The target was an Ig-like C2-type domain of human Contactin-1.

Target sequence: PIFEEQPINTIYPEESLEGKVSLNCRARASPFPVYKWRMNNGDVDLTSDRYSMVGGNLVINNPDKQKDAGIYYCLASNNYGMVRSTEATLS

Starting minibinder sequence: SNGNGNEYLSREEQLEFAADLVAEGIRTGNFDSARQYFSQFSDEELEALARELIAYARRSDNFRSEEEKRRVIEYLQKLAEEARRRQ

Folding the sequences together gives this model.
């Protein structure tokens, strides 16, 4: 796979947990890739109801500076190969 | 940081990725990502990959519990058996 969109450094509103923060990731591949997200070299916990994925994008509902700040990257893989995105800081 | 992205991953990282898809399925009850991933391999490739993943899972400490590790290995054993039968 080859990334067409990679995550960028993101700053969420300091005073508010009003909305969502999206870290975006999209890779071109045939067959279509499977995506995973990592934070600080650990798996993002998708059993949490605050995290969801839309395609390759990680959506964090009600972001919490103490829990969610960190260094994120996306992995995209199919049977032909696997690539890692640039790292992006959420702070 | 890998600079511009698209960094090539080691074999160990590829095995970690695949094992983590199975573990996610076990934790969430949703195996759609794992099924999508494994469906892309031929039966010969899949049997070989599943065996390699079993060895990886046995040496890994990245699982949340010994029960999760056991269930991941069990899933992979079934995957390998099914792939072998189809050959």
């Amino acid at each position: 796979p080859i990334f067409e969109e990679q995550p960028i450094n993101t700053i969420y509103p300091e005073e508010s947990l009003e909305g969502k923060v999206s870290l975006n990731c999209r890779a071109r591949a045939s067959p279509f890739p499977v995506y995973k997200w990592r934070m600080n070299n650990g798996d993002v916990d998708l059993t949490s109801d605050r995290y969801s994925m839309v395609g390759g994008n990680l959506v964090i509902n009600n972001p919490d500076k103490q829990k969610d700040a960190g260094i994120y990257y996306c992995l995209a893989s199919n049977n032909y190969g696997m690539v890692r995105s640039t790292e992006a800081t959420l702070s | 940081s890998n600079g511009n992205g698209n960094e090539y991953l080691s074999r160990e990282e590829q095995l970690e990725f695949a094992a983590d898809l199975v573990a996610e399925g076990i934790r969430t009850g949703n195996f759609d990502s794992a099924r999508q991933y494994f469906s892309q391999f031929s039966d010969e490739e899949l049997e070989a990959l599943a065996r390699e993943l079993i060895a990886y899972a046995r040496r890994s400490d990245n699982f949340r519990s010994e029960e999760e590790k056991r269930r991941v290995i069990e899933y992979l054993q079934k995957l390998a058996e099914e792939a072998r039968r189809r050959q």

All structures and changes in binding described here were computed, and none was checked by experiment.

## Design 1

N4Y+R27V scored far below the starting design. In the binder's opening loop, N4 had hydrogen-bonded through its backbone to target Q6, while R27 in helix 1 had only grazed target T47. The variant could not be placed reliably on the target, and those modest contacts did not reveal which swap was responsible.

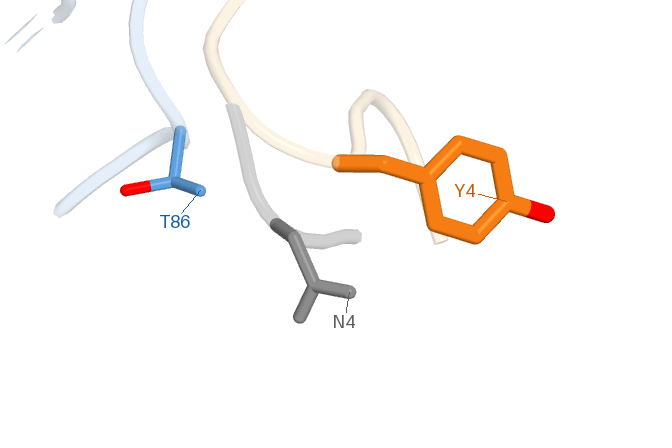
N4Y near target T86, with the old side chain gray, the new one orange and target residues blue, as in all close-ups. The close-ups each come from a single predicted structure, whose polar contacts are dashed; a bond that most other predictions lack is treated as absent in the text.

## Design 2

N4S+N6F was predicted to be very harmful relative to the start. Binder N6, in a short strand, had rested against target I2 and F3 and hydrogen-bonded to the backbones of target F3 and R84. No dependable complex emerged. Phenylalanine cannot replace an amide's hydrogen bonds, which may have mattered, although N4 changed too.

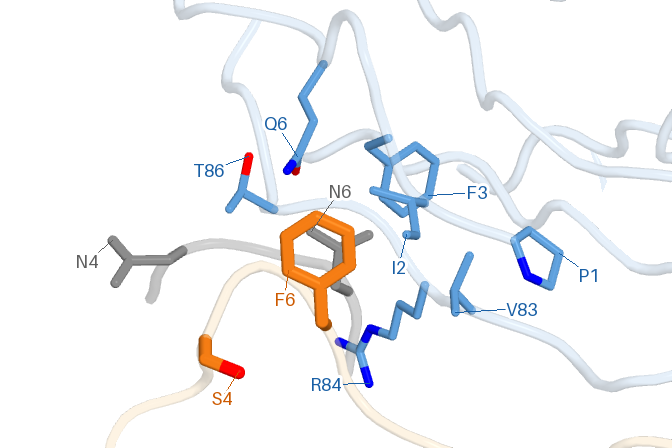
N4S+N6F with target P1, I2, F3, Q6, V83, R84 and T86.

## Design 3

With L21K+R64Y, the binder badly underperformed the start in silico. L21 in helix 1 had lain against target V34 and K36, and loop residue R64 had formed a salt bridge with target D45. The new binding mode was uncertain. Placing lysine beside target K36 and removing the charge facing D45 were both plausible costs.

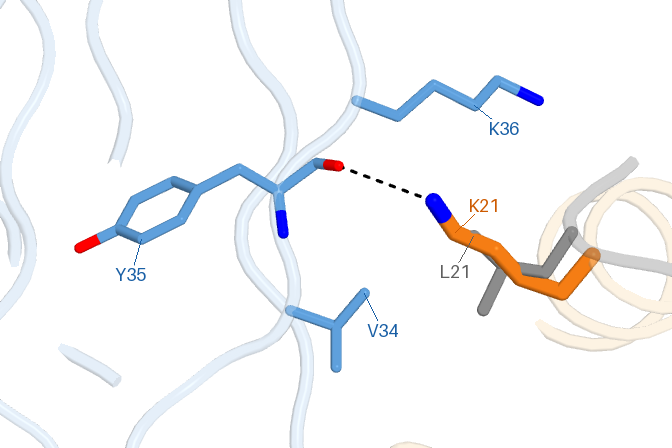
L21K beside target V34, Y35 and K36.

## Design 4

E16W+L21F scored far below the start. These helix 1 swaps replaced the glutamate paired with target R38 and the leucine covering target V34 and K36. The model found no convincing arrangement, so lost charge pairing and crowding by the larger rings remained only possible explanations.

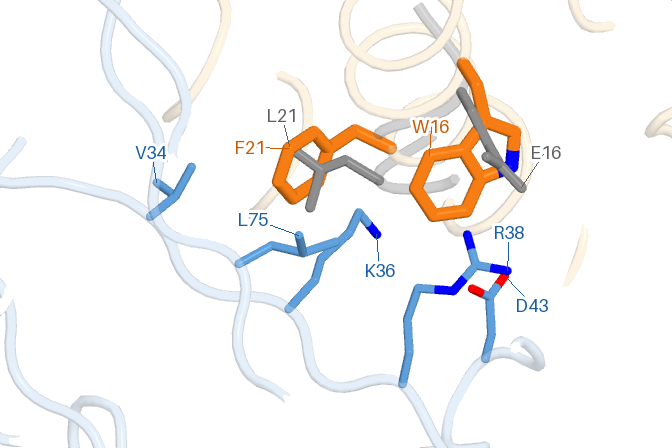
E16W+L21F with target V34, K36, R38, D43 and L75.

## Design 5

S1D+F17Y was predicted to do the starting design considerable harm. Binder S1 had merely brushed target E87, whereas F17 in helix 1 had sat among V34, K36, L75, S77 and M82 on the target's strands. The variant lacked a trustworthy pose. Tyrosine's hydroxyl may have been hard to accommodate on this largely nonpolar patch, though that swap was not isolated.

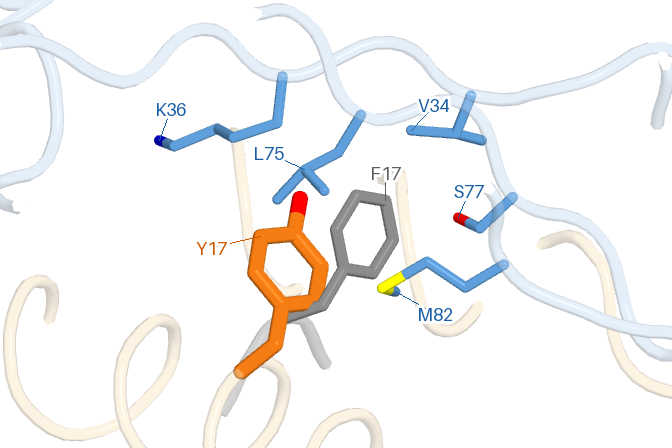
F17Y among target V34, K36, L75, S77 and M82.

## Design 6

Y37W alone greatly underperformed the start in silico. Binder Y37 in helix 2 had leaned on target S77 and N78, and with tryptophan the complex was no longer modelled with confidence. An aromatic ring was evidently not enough, suggesting that the site depended on tyrosine's size, shape or hydroxyl.

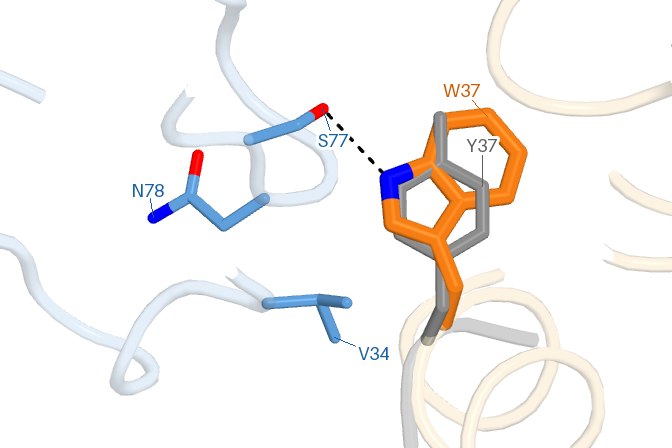
Y37W near target V34, S77 and N78.

## Design 7

L9W+Q14M scored far below the start, which remained the best design so far. Binder L9, in the loop before helix 1, had contacted target M82 and R84, and Q14 in that helix had also met M82. No reliable placement followed. The space around M82 may not have suited a bulky indole or the loss of glutamine's polar tip.

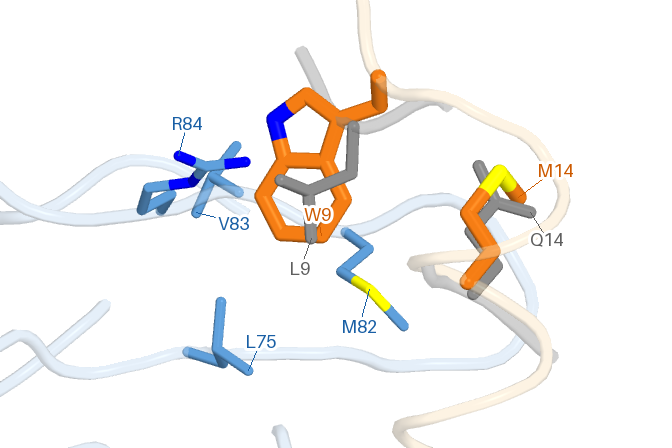
L9W+Q14M laid onto the earlier design's pose, with target L75, M82, V83 and R84.

## Design 8

F41W outperformed the start in silico and was carried forward. In the binder loop after helix 2, both the old and new rings lay against target N79. The gain belonged to this swap alone, yet it brought no new partner. The broader indole may simply have covered the asparagine better.

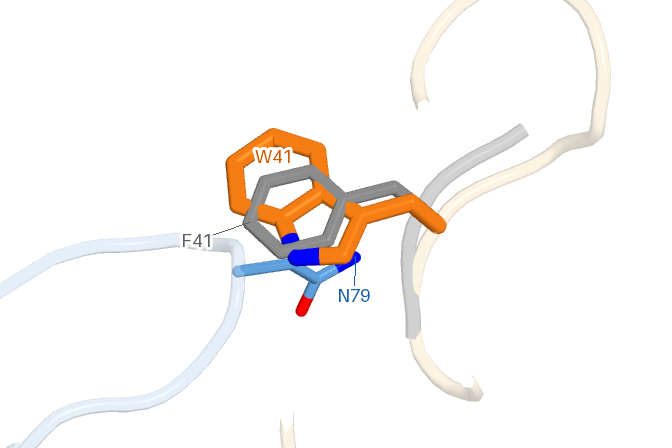
F41W beside target N79.

## Design 9

E7Q was predicted to be harmless but no improvement on the F41W design, and was not kept. Binder strand residue E7 had held target R84 by a salt bridge and a backbone hydrogen bond. Q7 only skimmed target M82, V83 and R84, and binder N6 also lost its backbone bond to R84. The contacts did not explain why this cost so little.

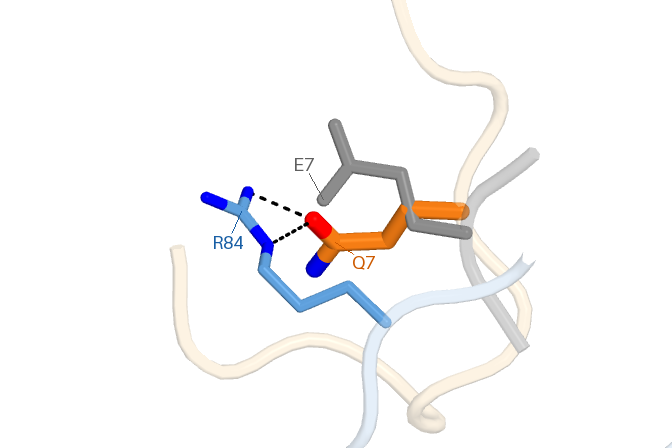
E7Q beside target R84.

## Design 10

E7G scored about level with the best design so far and was set aside. Glycine gave up E7's bonds to target R84 and made no lasting contact, while binder E13 picked up a salt bridge to that arginine. This may have compensated, but the similar result for E7Q suggested that the original pairing was dispensable.

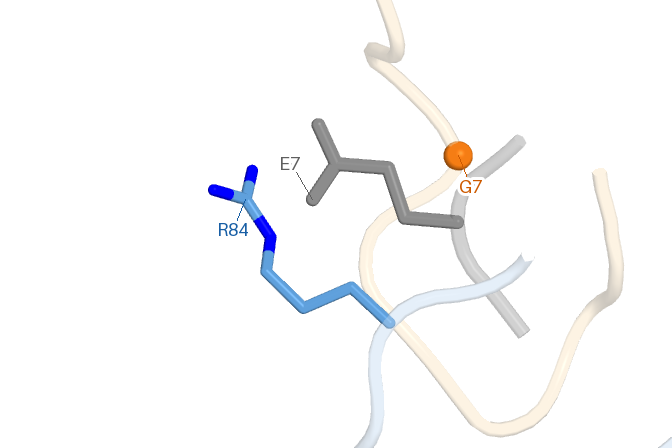
E7G beside target R84.

## Design 11

R35N+W41F underperformed the best design so far in silico. Binder position 35 in helix 2 had no persistent target contact with either side chain, and position 41 stayed against target N79. The decline was consistent with undoing the earlier tryptophan gain, although R35N could have contributed.

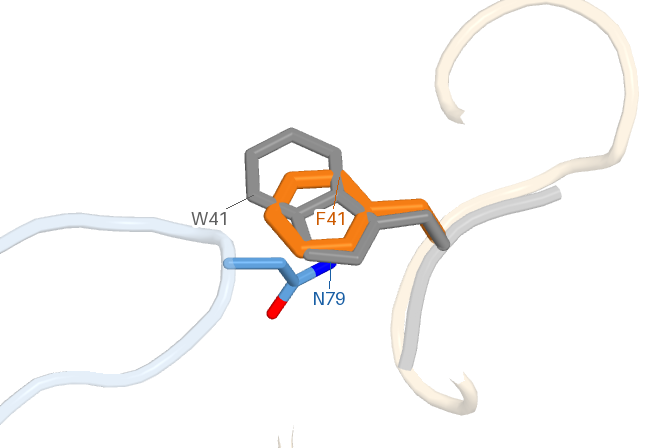
W41F beside target N79.

## Design 12

S1T+D20I was predicted to be harmful to the best design so far. In helix 1, binder D20 had touched target K36 and paired with R38, despite lying near the like-charged D43. Isoleucine contacted K36 and D43 but could not form the salt bridge, and binder T1 lost a faint contact with target E87. The attraction to R38 may have outweighed the repulsion from D43.

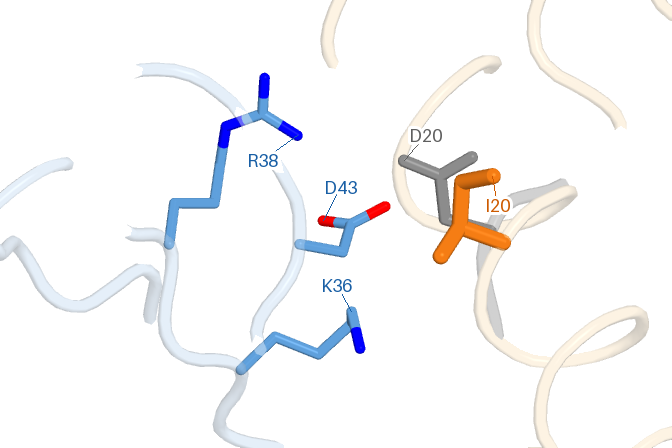
D20I with target K36, R38 and D43.

## Design 13

R27F+R64E scored below the best design so far. Binder F27 settled against target T47, which arginine had hardly reached, while E64 lost what was by then a marginal contact with target D45. Elsewhere, binder E16 lost its bridge to target R38, and binder D20 and L21 no longer rested on target K36. The ring may have displaced helix 1, or the target's acidic loop may have repelled E64.

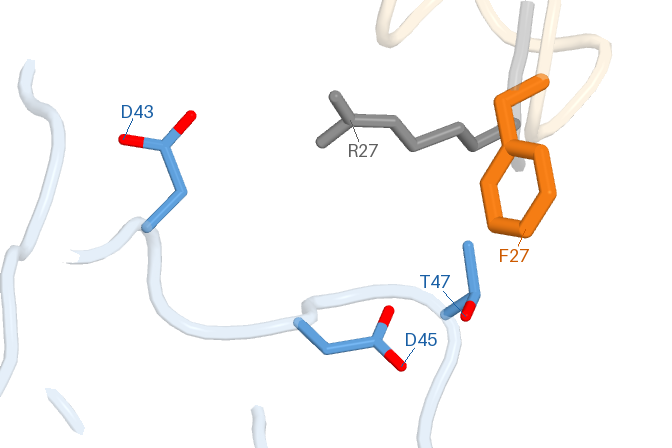
R27F near target D43, D45 and T47.

## Design 14

In silico, E13K+F17Y severely underperformed the best design so far. Binder E13 had been at the fringe of target M82, with F17 seated on the patch around V34, L75 and M82. The variant's position on the target was unresolved. Both designs containing F17Y fared alike, pointing toward the hydroxyl, though each carried another swap.

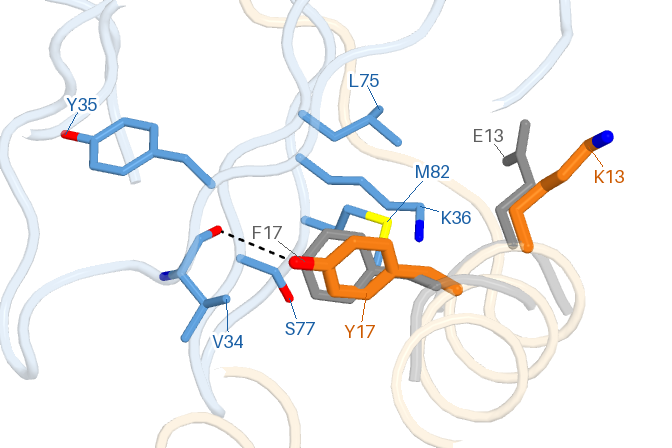
E13K+F17Y with target V34, Y35, K36, L75, S77 and M82.

## Design 15

S1R+Q40E scored far below the best design so far. Binder position 1 still just brushed target E87. In helix 2, E40 kept glutamine's contacts with target P31, N78 and N79 but lost the hydrogen bond to the F32 backbone. Charged glutamate cannot donate to a backbone carbonyl as glutamine can, making Q40E the likelier, though unproven, cause.

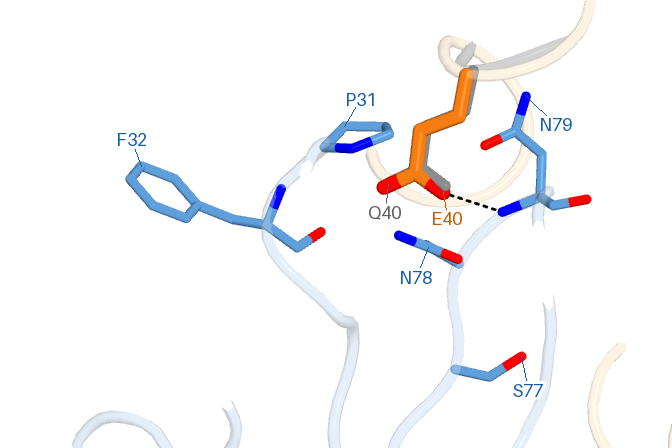
Q40E among target P31, F32, S77, N78 and N79.

## Design 16

E13F+R27M was predicted to be roughly neutral against the best design so far and was not retained. Binder F13 remained at the edge of target M82, while M27 made fuller contact with target T47. Binder E7 gained packing against target R84, but E16 lost its bridge to target R38. These changes may have cancelled out, or each mattered little.

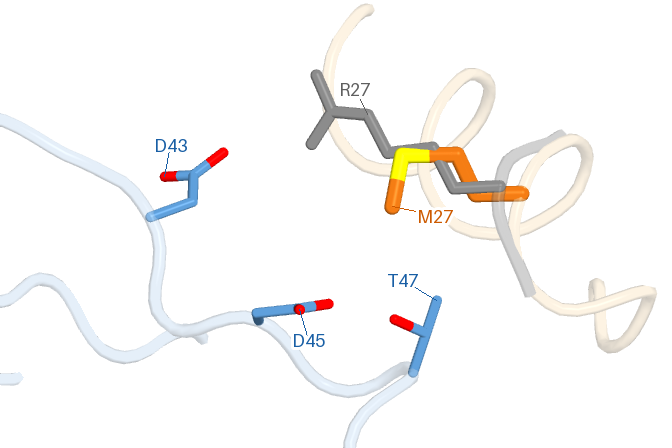
R27M near target D43, D45 and T47.

## Design 17

G3A+N62R was predicted to be helpful, and both swaps joined F41W in the best design so far. Binder position 3 grazed target T86 before and after. Loop residue N62 had made no stable contact, whereas R62 formed a salt bridge with target D43, despite approaching the positive R38. Binder D20 also came to rest against D43. The new charge pair probably helped, but its effect was not separated from G3A.

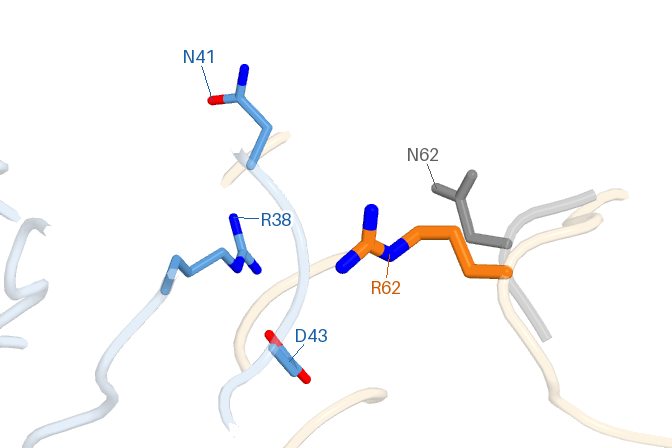
N62R with target R38, N41 and D43.

## Design 18

E13D+L53A scored above the best design so far, and both swaps were kept. In helix 1, the shorter D13 fitted against target M82, which glutamate had only skimmed. Binder position 53 in helix 3 had no steady target contact either way, while binder R62 gained a hydrogen bond to the backbone of target N41. Either a closer local fit or a small rearrangement of the helices could have accounted for the gain.

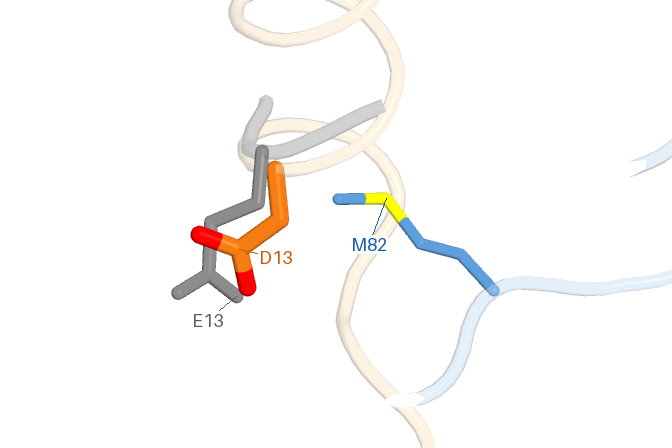
E13D beside target M82.

## The overall best design

Design 18, carrying G3A+E13D+F41W+L53A+N62R, was the best overall. It scored far above the start, and its interface was predicted with confidence.

Final sequence: SNANGNEYLSREDQLEFAADLVAEGIRTGNFDSARQYFSQWSDEELEALAREAIAYARRSDRFRSEEEKRRVIEYLQKLAEEARRRQ

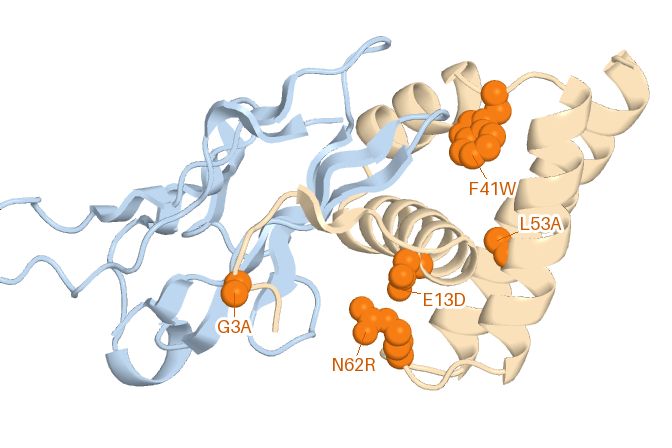
The whole final complex, with the target pale blue, the binder pale orange and side chains that differ from the start as orange spheres.

## What this target wanted

The predictions favored nonpolar cover for the target's strands, with binder F17 over V34, L75 and M82, L21 beside V34 and K36, and L9 and the polar Q14 around M82. Every design altering these binder positions fared much worse, though always with paired swaps. At the target's N-terminal end, the favored designs kept binder N6, an amide able to bond to the F3 backbone.

Near target S77 to N79, the preferred binder side chains were tyrosine at 37, a hydrogen-bond-donating glutamine at 40 and tryptophan at 41. Single swaps gave the clearest lesson here: tryptophan was predicted to help at 41 and to be very harmful at 37.

Around these contacts, the predictions favored complementary charges, with acidic binder D20 and E24 facing target R38 and K36, and basic R62 and R64 facing target D43 and D45. Of these, E24 was never varied and the others were never changed alone. The salt bridges from binder E7 and E16 appeared more expendable, and designs with extra nonpolar contact at 27 brought no net gain. Beyond Y37W, the results argued for avoiding a hydroxyl at 17, charge or extra bulk at 21, an acid at 40 and loss of the acid at 20.